Mutating a helical minibinder against an IS21 family transposase

The starting design was an 82-residue minibinder that rested two helices and a C-terminal tail on its target, an IS21 family transposase from Bacillales (the sequence may be just one domain).

Target: MEVVKDSHAVDVHCLILSMPYSNRKAAVALPAENQECFLTGLKRLFEEIGGVPQQLRIDNLPAAVAKVRTTKEEAIYTDAFQQFVAHYGFQVQSCNPYSGNEKGSVENKVGYVRYNFLVPSPLMNDFESLNRRLASSLRDDMERIHYEKKVRIKDLVVEEQKHLLRLPEEDFPVFREELLKVNKYGEVTIDQTKILVPAGSRHGQVRAILKWDDMKIISRHGEILYEEKRPYMMTK

Starting binder: MDYTEAELERILERLRSNDDISPEELRAIYRALFFAYARVMRAYIETGGRIPEVRRLFELYSEIYDVILEKLKEKGEPFDFN

Predicted starting complex, target first:
Amino acid sequence: MEVVKDSHAVDVHCLILSMPYSNRKAAVALPAENQECFLTGLKRLFEEIGGVPQQLRIDNLPAAVAKVRTTKEEAIYTDAFQQFVAHYGFQVQSCNPYSGNEKGSVENKVGYVRYNFLVPSPLMNDFESLNRRLASSLRDDMERIHYEKKVRIKDLVVEEQKHLLRLPEEDFPVFREELLKVNKYGEVTIDQTKILVPAGSRHGQVRAILKWDDMKIISRHGEILYEEKRPYMMTK
Amino acid sequence: MDYTEAELERILERLRSNDDISPEELRAIYRALFFAYARVMRAYIETGGRIPEVRRLFELYSEIYDVILEKLKEKGEPFDFN
Repeated sequence: MEVVKDSHAVDVHCLILSMPYSNRKAAVALPAENQECFLTGLKRLFEEIGGVPQQLRIDNLPAAVAKVRTTKEEAIYTDAFQQFVAHYGFQVQSCNPYSGNEKGSVENKVGYVRYNFLVPSPLMNDFESLNRRLASSLRDDMERIHYEKKVRIKDLVVEEQKHLLRLPEEDFPVFREELLKVNKYGEVTIDQTKILVPAGSRHGQVRAILKWDDMKIISRHGEILYEEKRPYMMTK
Repeated sequence: MDYTEAELERILERLRSNDDISPEELRAIYRALFFAYARVMRAYIETGGRIPEVRRLFELYSEIYDVILEKLKEKGEPFDFN
């Protein structure tokens, strides 16, 4: 990641998809490690490679795991992740070291990027620009010769793509929902942040619909009470 | 697969009148309606809630989802997003 000395530092969570057969990588930068960011990122990674690996190992990604069981028991995955897996049709895998062209792995890396701006810019625009640069760079990286197989990575990708599952025709709608109590001041709490909901004191309970870039607060009858682009706090 | 207003009304009535629906079945209903709910939500937002049929469908989905999430929470098995 590039560091720019004259700007504010922003922590970046990168999901990196590695395809072991070709050694290609795809990456998406996200502002947080929450579930809506994780699933949006994974969906974008599948779109970038043009398909879904038949098996996917998921490393260092607590947003997918509801509870890790000890010893040889399989992890319990969140309801949202299970639904996502069923839609795309891949298997979540523990270690299987020898099959290359039908498998991928995804991991989260934390880094930071300084922007070449002297004032804070909208966070969502910064991530879209960063992701365009990441995608371009990683596509160009496929022109390299595979260190062991001695052909271009992009040529190995042609064979690898034959083993990808097709992307489903219906897009997976990524969002998180929370039932929230409204306090006496008309406020709700989302991710430890208080949000004032217009006319919120008339509602004892509301529901938040949280996308990676968007937040809606709705009444029990579906009326949209409040909308905002998702604010993500800057970290050092 | 889309649901009619009458079908959604029947689902909501069943959810409200029956405290014995298992968490497994509540989750199954949640999943079964998920894509239709998302499509109606998108249409409701894009039309600003101004189309009465779309508004009514979204209201029904919203009520169904509120009840499902609330019942799962009451049973000690909240729907797991986190």

All structures and outcomes here were predictions, with no affinity measurements behind them.

The binder's second helix laid Phe34, Phe35, Tyr37, Ala38 and Met41 along a largely nonpolar target stretch containing Phe172, Pro173 and Phe175, while Arg27 and Arg39 paired with target Asp79 and Glu170. Its third helix presented acidic residues to target Arg207 and Arg220, and its tail lay beside target Thr78, Asp79 and Arg176. Each step mutated the best design so far, called the reference, and was compared with it. All mutations were in the binder.

1. R27H/Y37T/M41Q/E70S. Arg27 and Glu70 had formed salt bridges with target Asp79 and Arg220. Tyr37 had hydrogen-bonded to target Glu177 and Arg207, and both it and Met41 had touched target Phe175. The variant underperformed badly in silico and was dropped. It could not be placed reliably on the target, perhaps because charge pairs and nonpolar packing were removed together.

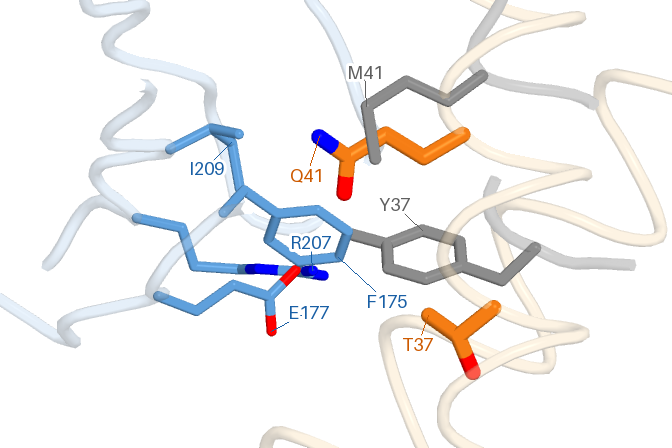
M41Q and Y37T near target Phe175, Glu177, Arg207 and Ile209, with old side chains gray, new ones orange and target residues blue. Each close-up shows one of several predicted models, with close polar atoms joined by dashes; the text follows the consensus of the predictions, so the two can differ.

2. Y65F/L69I/D80E/N82S. Tyr65 had grazed target Glu177 and Arg207, while Leu69, Asp80 and Asn82 had rested on target Leu179, Thr78 and Arg176, respectively. The predicted effect was neutral, so the reference stayed. Glu80 preserved the Thr78 contact, Ser82 only brushed the target, and Phe65 and Ile69 made no lasting contact. The lost contacts were probably peripheral.

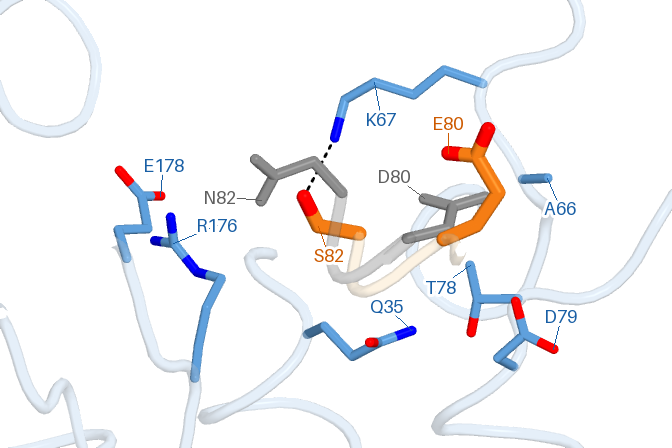
D80E and N82S near target Thr78, Asp79 and Arg176.

3. R27M/A38M/F79T/F81K. Arg27 and Phe79 had both touched target Asp79, Ala38 had sat against target Pro173, and Phe81 against target Arg176. The modelled interaction got much weaker, and the mutations were discarded. No dependable binding arrangement emerged. Methionine may have crowded the space that alanine filled, but any of the other changes could have contributed.

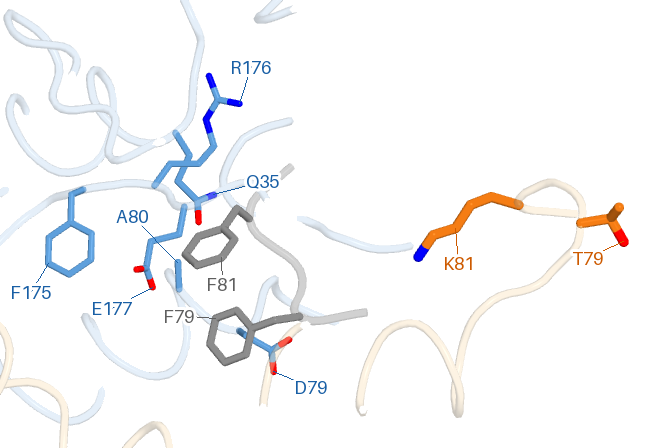
F81K and F79T, with the designs overlaid, near target Asp79, Ala80 and Arg176.

4. Y44F. Tyr44, late in the second helix, had leaned on target Ile224. The variant outperformed the starting design in silico and became the reference. Phe44 reached target Ile218 and Gly222 as well as Ile224, although binder Tyr37 lost its contacts with target Phe175 and Arg207. Removing the hydroxyl probably let the ring settle among the isoleucines without burying a polar group.

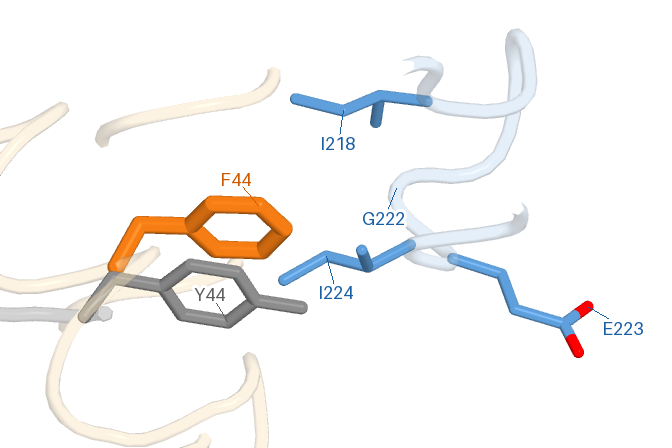
Y44F near target Ile218, Gly222 and Ile224.

5. M41T. Met41, in the second helix, had bridged target Phe175 and Ile209. The predicted effect was negative, and methionine was retained. Thr41 made no stable contact, though binder Tyr37 and Ala38 now touched Phe175. Threonine was probably too short to reach the nonpolar surface, and its branching also tends to suit helices poorly.

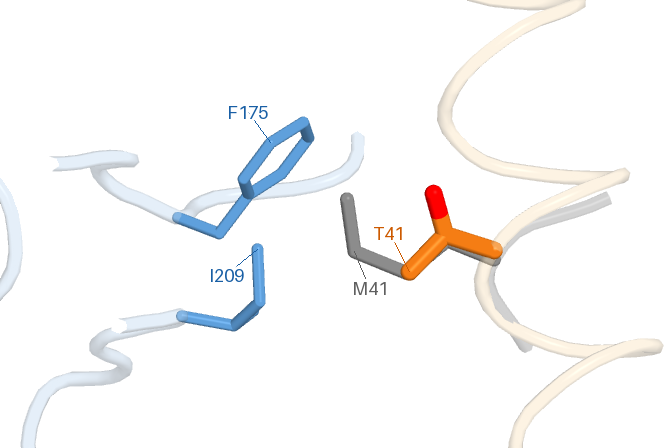
M41T near target Phe175 and Ile209.

6. Y30L/F79M. In the current reference, Tyr30 had only skimmed target Gln83, and the tail's Phe79 had lain against target Asp79. The modelled interaction was essentially unchanged, and neither mutation was kept. Met79 took over the Asp79 contact, while Leu30 found no regular partner. Neither position seemed to need an aromatic ring.

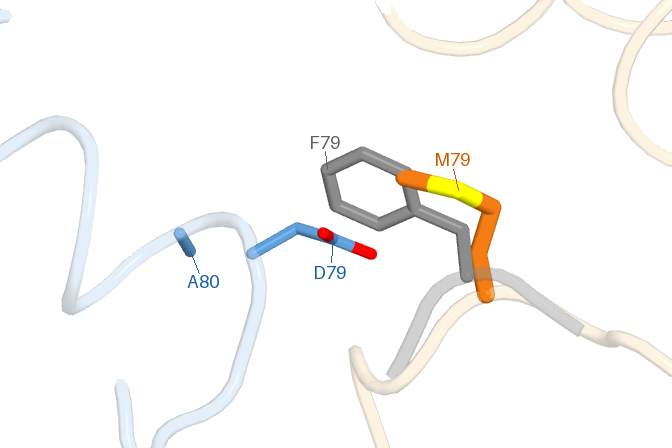
F79M near target Asp79 and Ala80.

7. F35M/D66K. Phe35 had nestled among target His87, Glu170, Phe172 and Pro173, and Asp66 had formed salt bridges with target Arg207 and Arg220. This pair underperformed by a wide margin in silico and was rejected. The binder shifted, Met35 kept only Glu170, Lys66 had no consistent partner, and binder Phe44 left both target isoleucines. Losing the ring and placing a positive charge beside two arginines were both plausible causes.

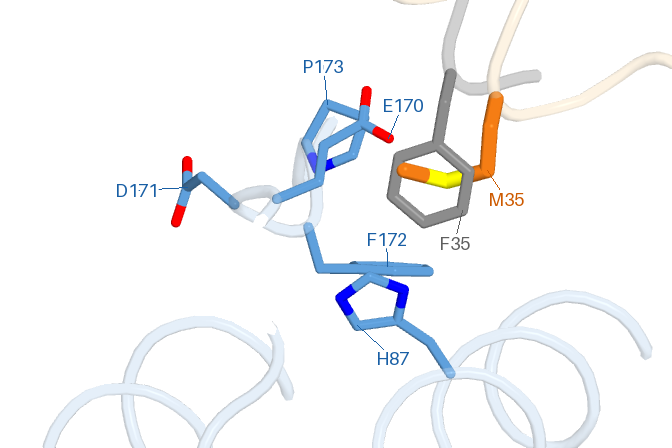
F35M near target His87, Glu170, Phe172 and Pro173.

8. F34K/F35D. Both phenylalanines had covered target Phe172 and Pro173, with Phe34 also reaching target Gln83 and Phe175, and Phe35 target His87 and Glu170. The predicted effect was strongly negative, and the reference held. The binder took up a different position, in which neither new residue stayed in touch with the target. Charged groups are costly to strip of water, which probably made them unsuited to this hydrophobic patch.

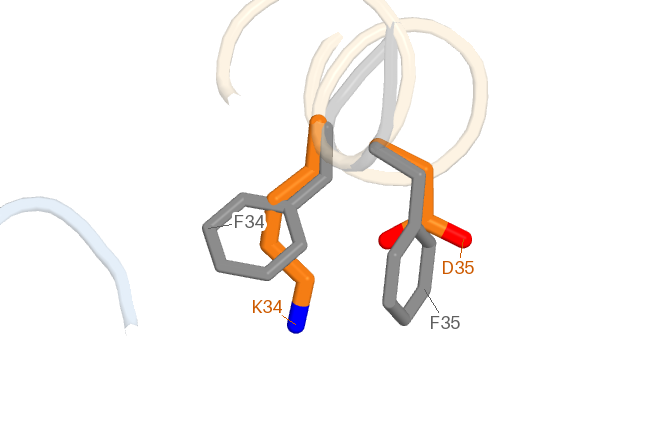
F35D and F34K, with the old and new binders overlaid.

9. Y30L/R39K/F58I/F79N. Tyr30 had brushed target Gln83, Arg39 had paired with target Glu170, Phe58 had rested on target Ile218, and Phe79 on target Asp79. The modelled interaction became far weaker, so the set was abandoned. The binder's placement was too uncertain to read contacts from. Y30L had been tolerated in step 6, which cast more suspicion on the other three without singling one out.

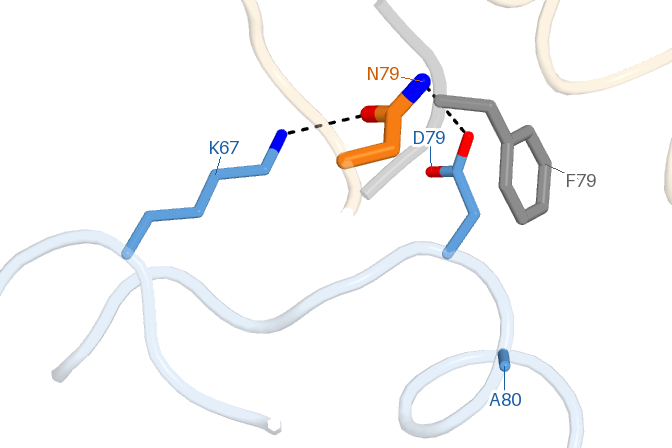
F79N near target Lys67, Asp79 and Ala80.

10. R27M/F34H. Arg27 had made its salt bridge with target Asp79, and Phe34 had touched target Gln83, Phe172, Pro173 and Phe175. The variant underperformed in silico and was not kept. In a shifted complex, His34 retained the three nonpolar partners and hydrogen-bonded to the Pro173 backbone. Met27 touched target Ile76 and Asp79, binder Arg31 took over the salt bridge, and the tail lost contacts. These replacements apparently fell short, though the two mutations could not be separated.

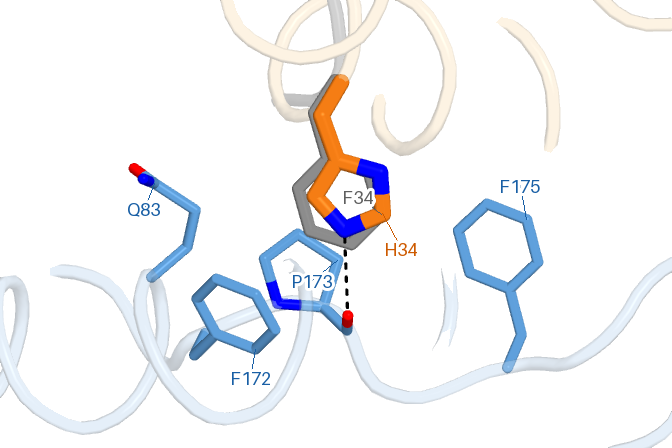
F34H near target Gln83, Phe172, Pro173 and Phe175.

11. Y65R/F81G. Tyr65, in the third helix, had hardly reached target Glu177, and Phe81 had hydrogen-bonded through its backbone to target Gln35. The modelled interaction got stronger, and both mutations entered the reference. Arg65 formed a salt bridge with Glu177 and a hydrogen bond to its backbone, despite lying near the like-charged target Arg207. Gly81 made only light contact, but binder Asp80 and Asn82 gained backbone hydrogen bonds to target Ala80 and Gln35. The new charge pair, a more flexible tail, or both may have helped.

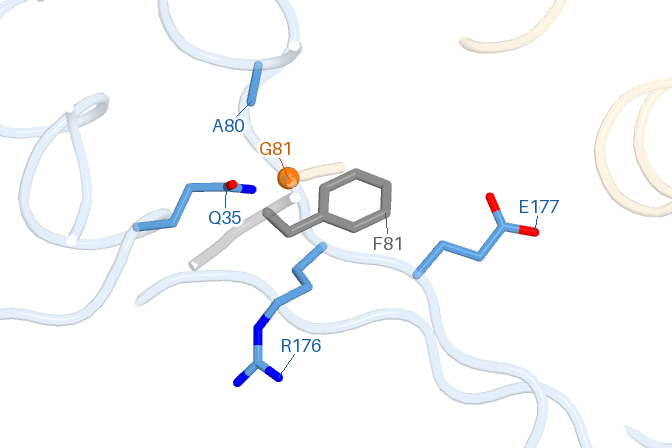
F81G near target Gln35, Ala80, Arg176 and Glu177.

12. Y37L/F58Q/R65E/D80Q. Tyr37 and Arg65 had both held target Glu177, Phe58 had touched target Ile218, and Asp80 had hydrogen-bonded to target Asp79 and Ala80. The predicted effect was severely negative, and nothing was carried forward. No trustworthy complex was obtained. Glu177 may have mattered, since its two partners were replaced by a nonpolar side chain and a like charge.

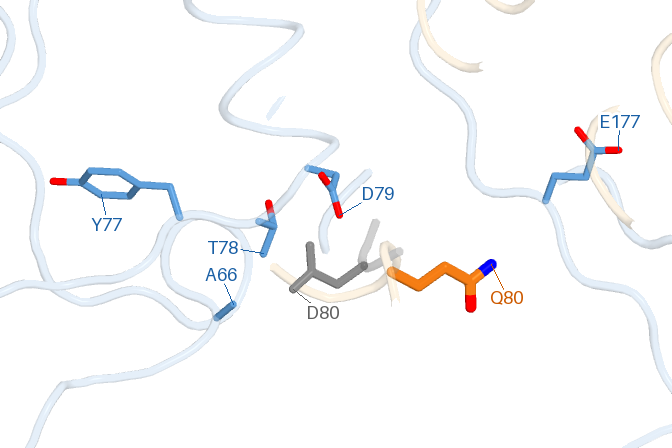
D80Q, with the designs overlaid, near target Thr78, Asp79 and Glu177.

13. F35V/Y37Q. Phe35 had occupied its site among target His87, Glu170, Phe172 and Pro173, while Tyr37 had lain against target Glu177 and hydrogen-bonded to it. The variant heavily underperformed the reference in silico and was set aside. Gln37 kept the hydrogen bond but not the packing, and Val35 touched only Glu170. The echo of step 7 suggested that position 35 needed its ring, although it was never changed alone.

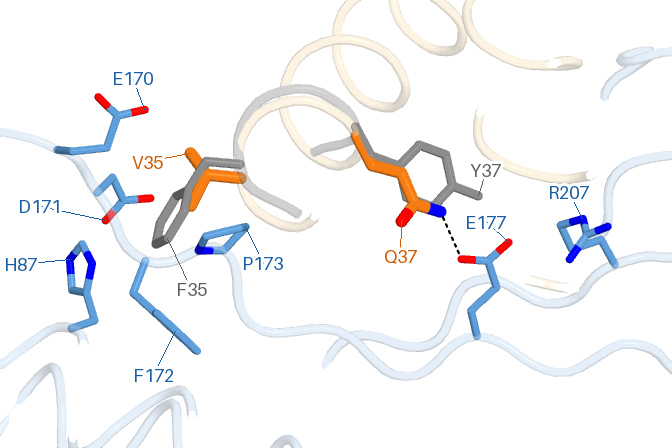
F35V and Y37Q near target His87, Glu170, Phe172, Pro173 and Glu177.

14. R27S/Y30K. Arg27 had paired with target Asp79, and Tyr30 had grazed target Gln83. The modelled interaction got weaker, leaving the reference in place. Ser27 lost contact and Lys30 picked up the salt bridge, while binder Arg65 lost its packing on target Glu177 and its hydrogen bond to that backbone. Supplying the charge from one helical turn away was apparently not equivalent.

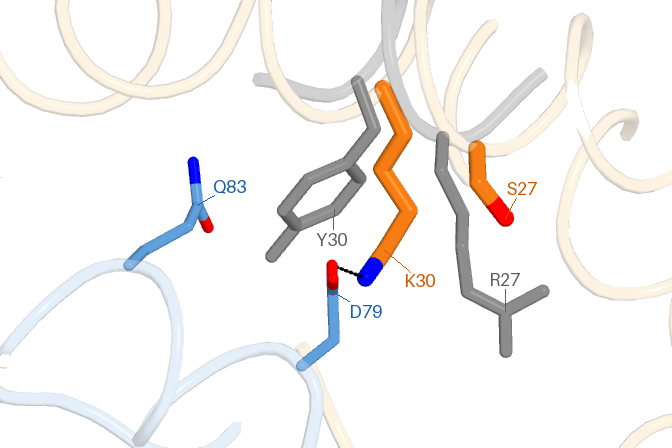
R27S and Y30K near target Asp79 and Gln83.

15. Y37F. Tyr37 had touched target Glu177 and donated a hydrogen bond to it. The predicted effect was negative, so tyrosine stayed. Phe37 lay against target Phe175 and Glu177 but could not make that bond, and binder Arg65 again loosened its hold on Glu177. The same substitution had helped at position 44, beside isoleucines. Here the hydroxyl had an acidic partner and probably organized the neighboring contacts.

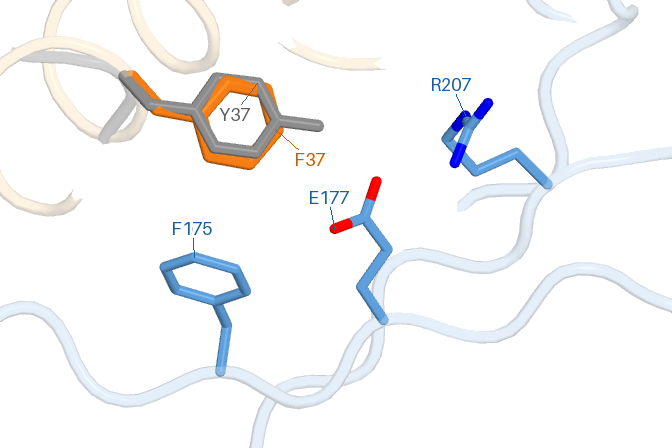
Y37F near target Phe175, Glu177 and Arg207.

16. I45V/D66M/F79V/D80A. Ile45 had touched target Lys216, Asp66 had paired with target Arg207 and Arg220, and Phe79 and Asp80 had held the tail against target Asp79. The variant performed on a par with the reference in silico and was not adopted. Val45 kept its contact, while the tail largely let go. Met66 spread across target Leu179, Gln205, Val206 and both arginines, and binder Arg31 gained a salt bridge to Asp79. These gains may have offset the losses.

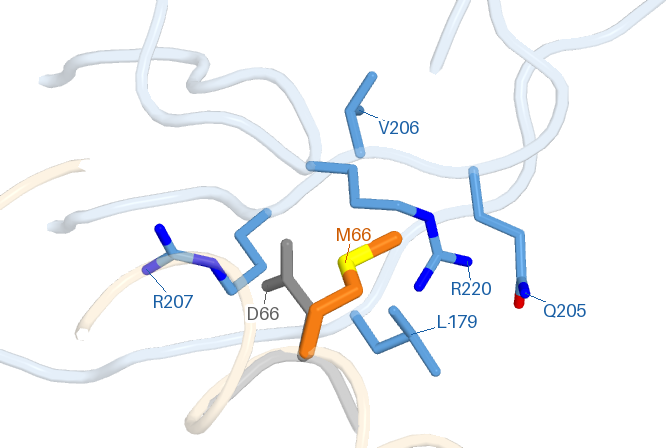
D66M, with the binders overlaid, near target Leu179, Gln205, Val206, Arg207 and Arg220.

17. Y30Q/I45L/E59L/N82P. Tyr30 had skimmed target Gln83, Ile45 had touched target Lys216, Glu59 had barely reached target His221 and Gly222, and Asn82 had made a backbone hydrogen bond to target Gln35. The predicted effect was positive, and this variant became the reference. Gln30 hydrogen-bonded to Gln83, Leu45 kept Lys216, Leu59 settled on His221, and Pro82 sat against target Ala80, Gln83 and Phe175. Binder Arg31 gained contact with Gln83 as Phe34 lost it. Firmer edge contacts probably helped, though no single mutation could be credited.

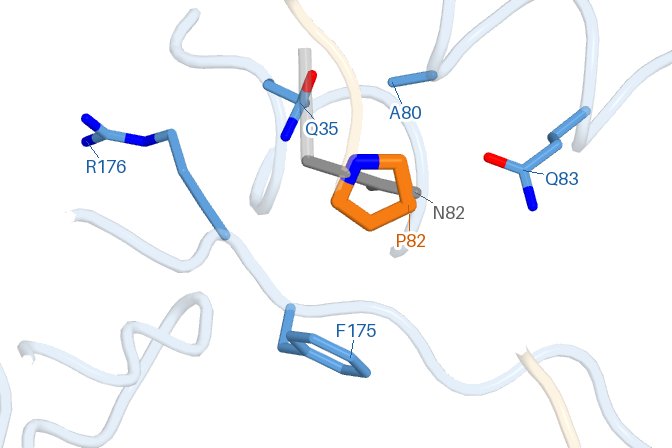
N82P near target Gln35, Ala80, Gln83 and Phe175.

18. L45F. Leu45 had rested against target Lys216. The modelled interaction stayed about as strong, and leucine was retained. Phe45 additionally reached target Ile209, Ile218 and Ile224, while binder Pro82 lost target Phe175. The contacts did not clearly explain why the wider packing brought no gain.

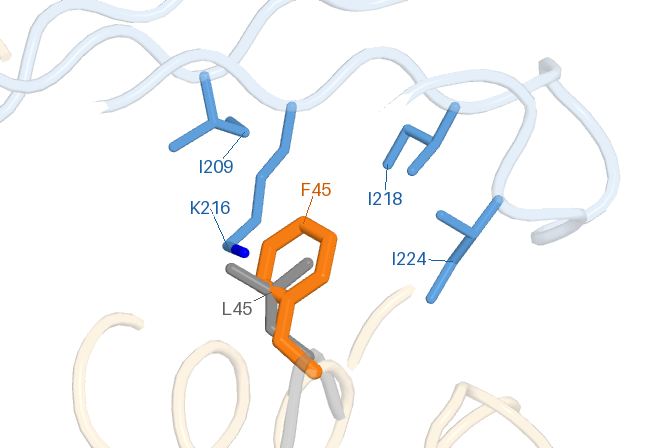
L45F near target Ile209, Lys216, Ile218 and Ile224.

The best design was that of step 17, carrying Y30Q/Y44F/I45L/E59L/Y65R/F81G/N82P. It far outperformed the starting design in silico, and its interface was predicted with confidence.

Final binder: MDYTEAELERILERLRSNDDISPEELRAIQRALFFAYARVMRAFLETGGRIPEVRRLFLLYSEIRDVILEKLKEKGEPFDGP

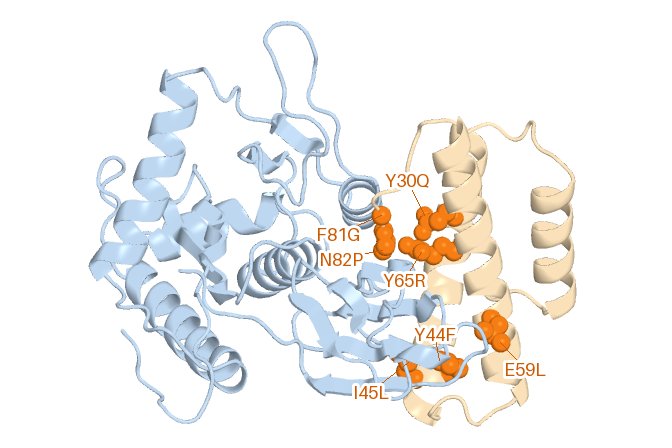
The final complex, with the target pale blue, the binder pale orange and side chains that differ from the start as orange spheres.

The predictions favored a second helix that matched the target's nonpolar surface: binder Phe34 and Phe35 over target Phe172 and Pro173, a long Met41 reaching target Phe175 and Ile209, and a hydroxyl-free Phe44 against target Ile218 and Ile224. Around this core they favored complementary polar groups, with binder Tyr37 and Arg65 on target Glu177 and binder Arg27 on target Asp79. Single mutations supported the choices at 37, 41 and 44, while the rest were inferred from combinations.

Target Arg207 and Arg220 accepted either aspartate or methionine at binder position 66, and position 45 took several hydrophobic sizes. Binder Gln30, Leu59, Gly81 and Pro82 came with predicted gains at the edges. The changes to avoid, by these predictions, were charged or smaller residues in place of the central phenylalanines, a short side chain at 41, loss of the hydroxyl at 37, and probably an acid at 65 or a base at 66 facing a like charge on the target.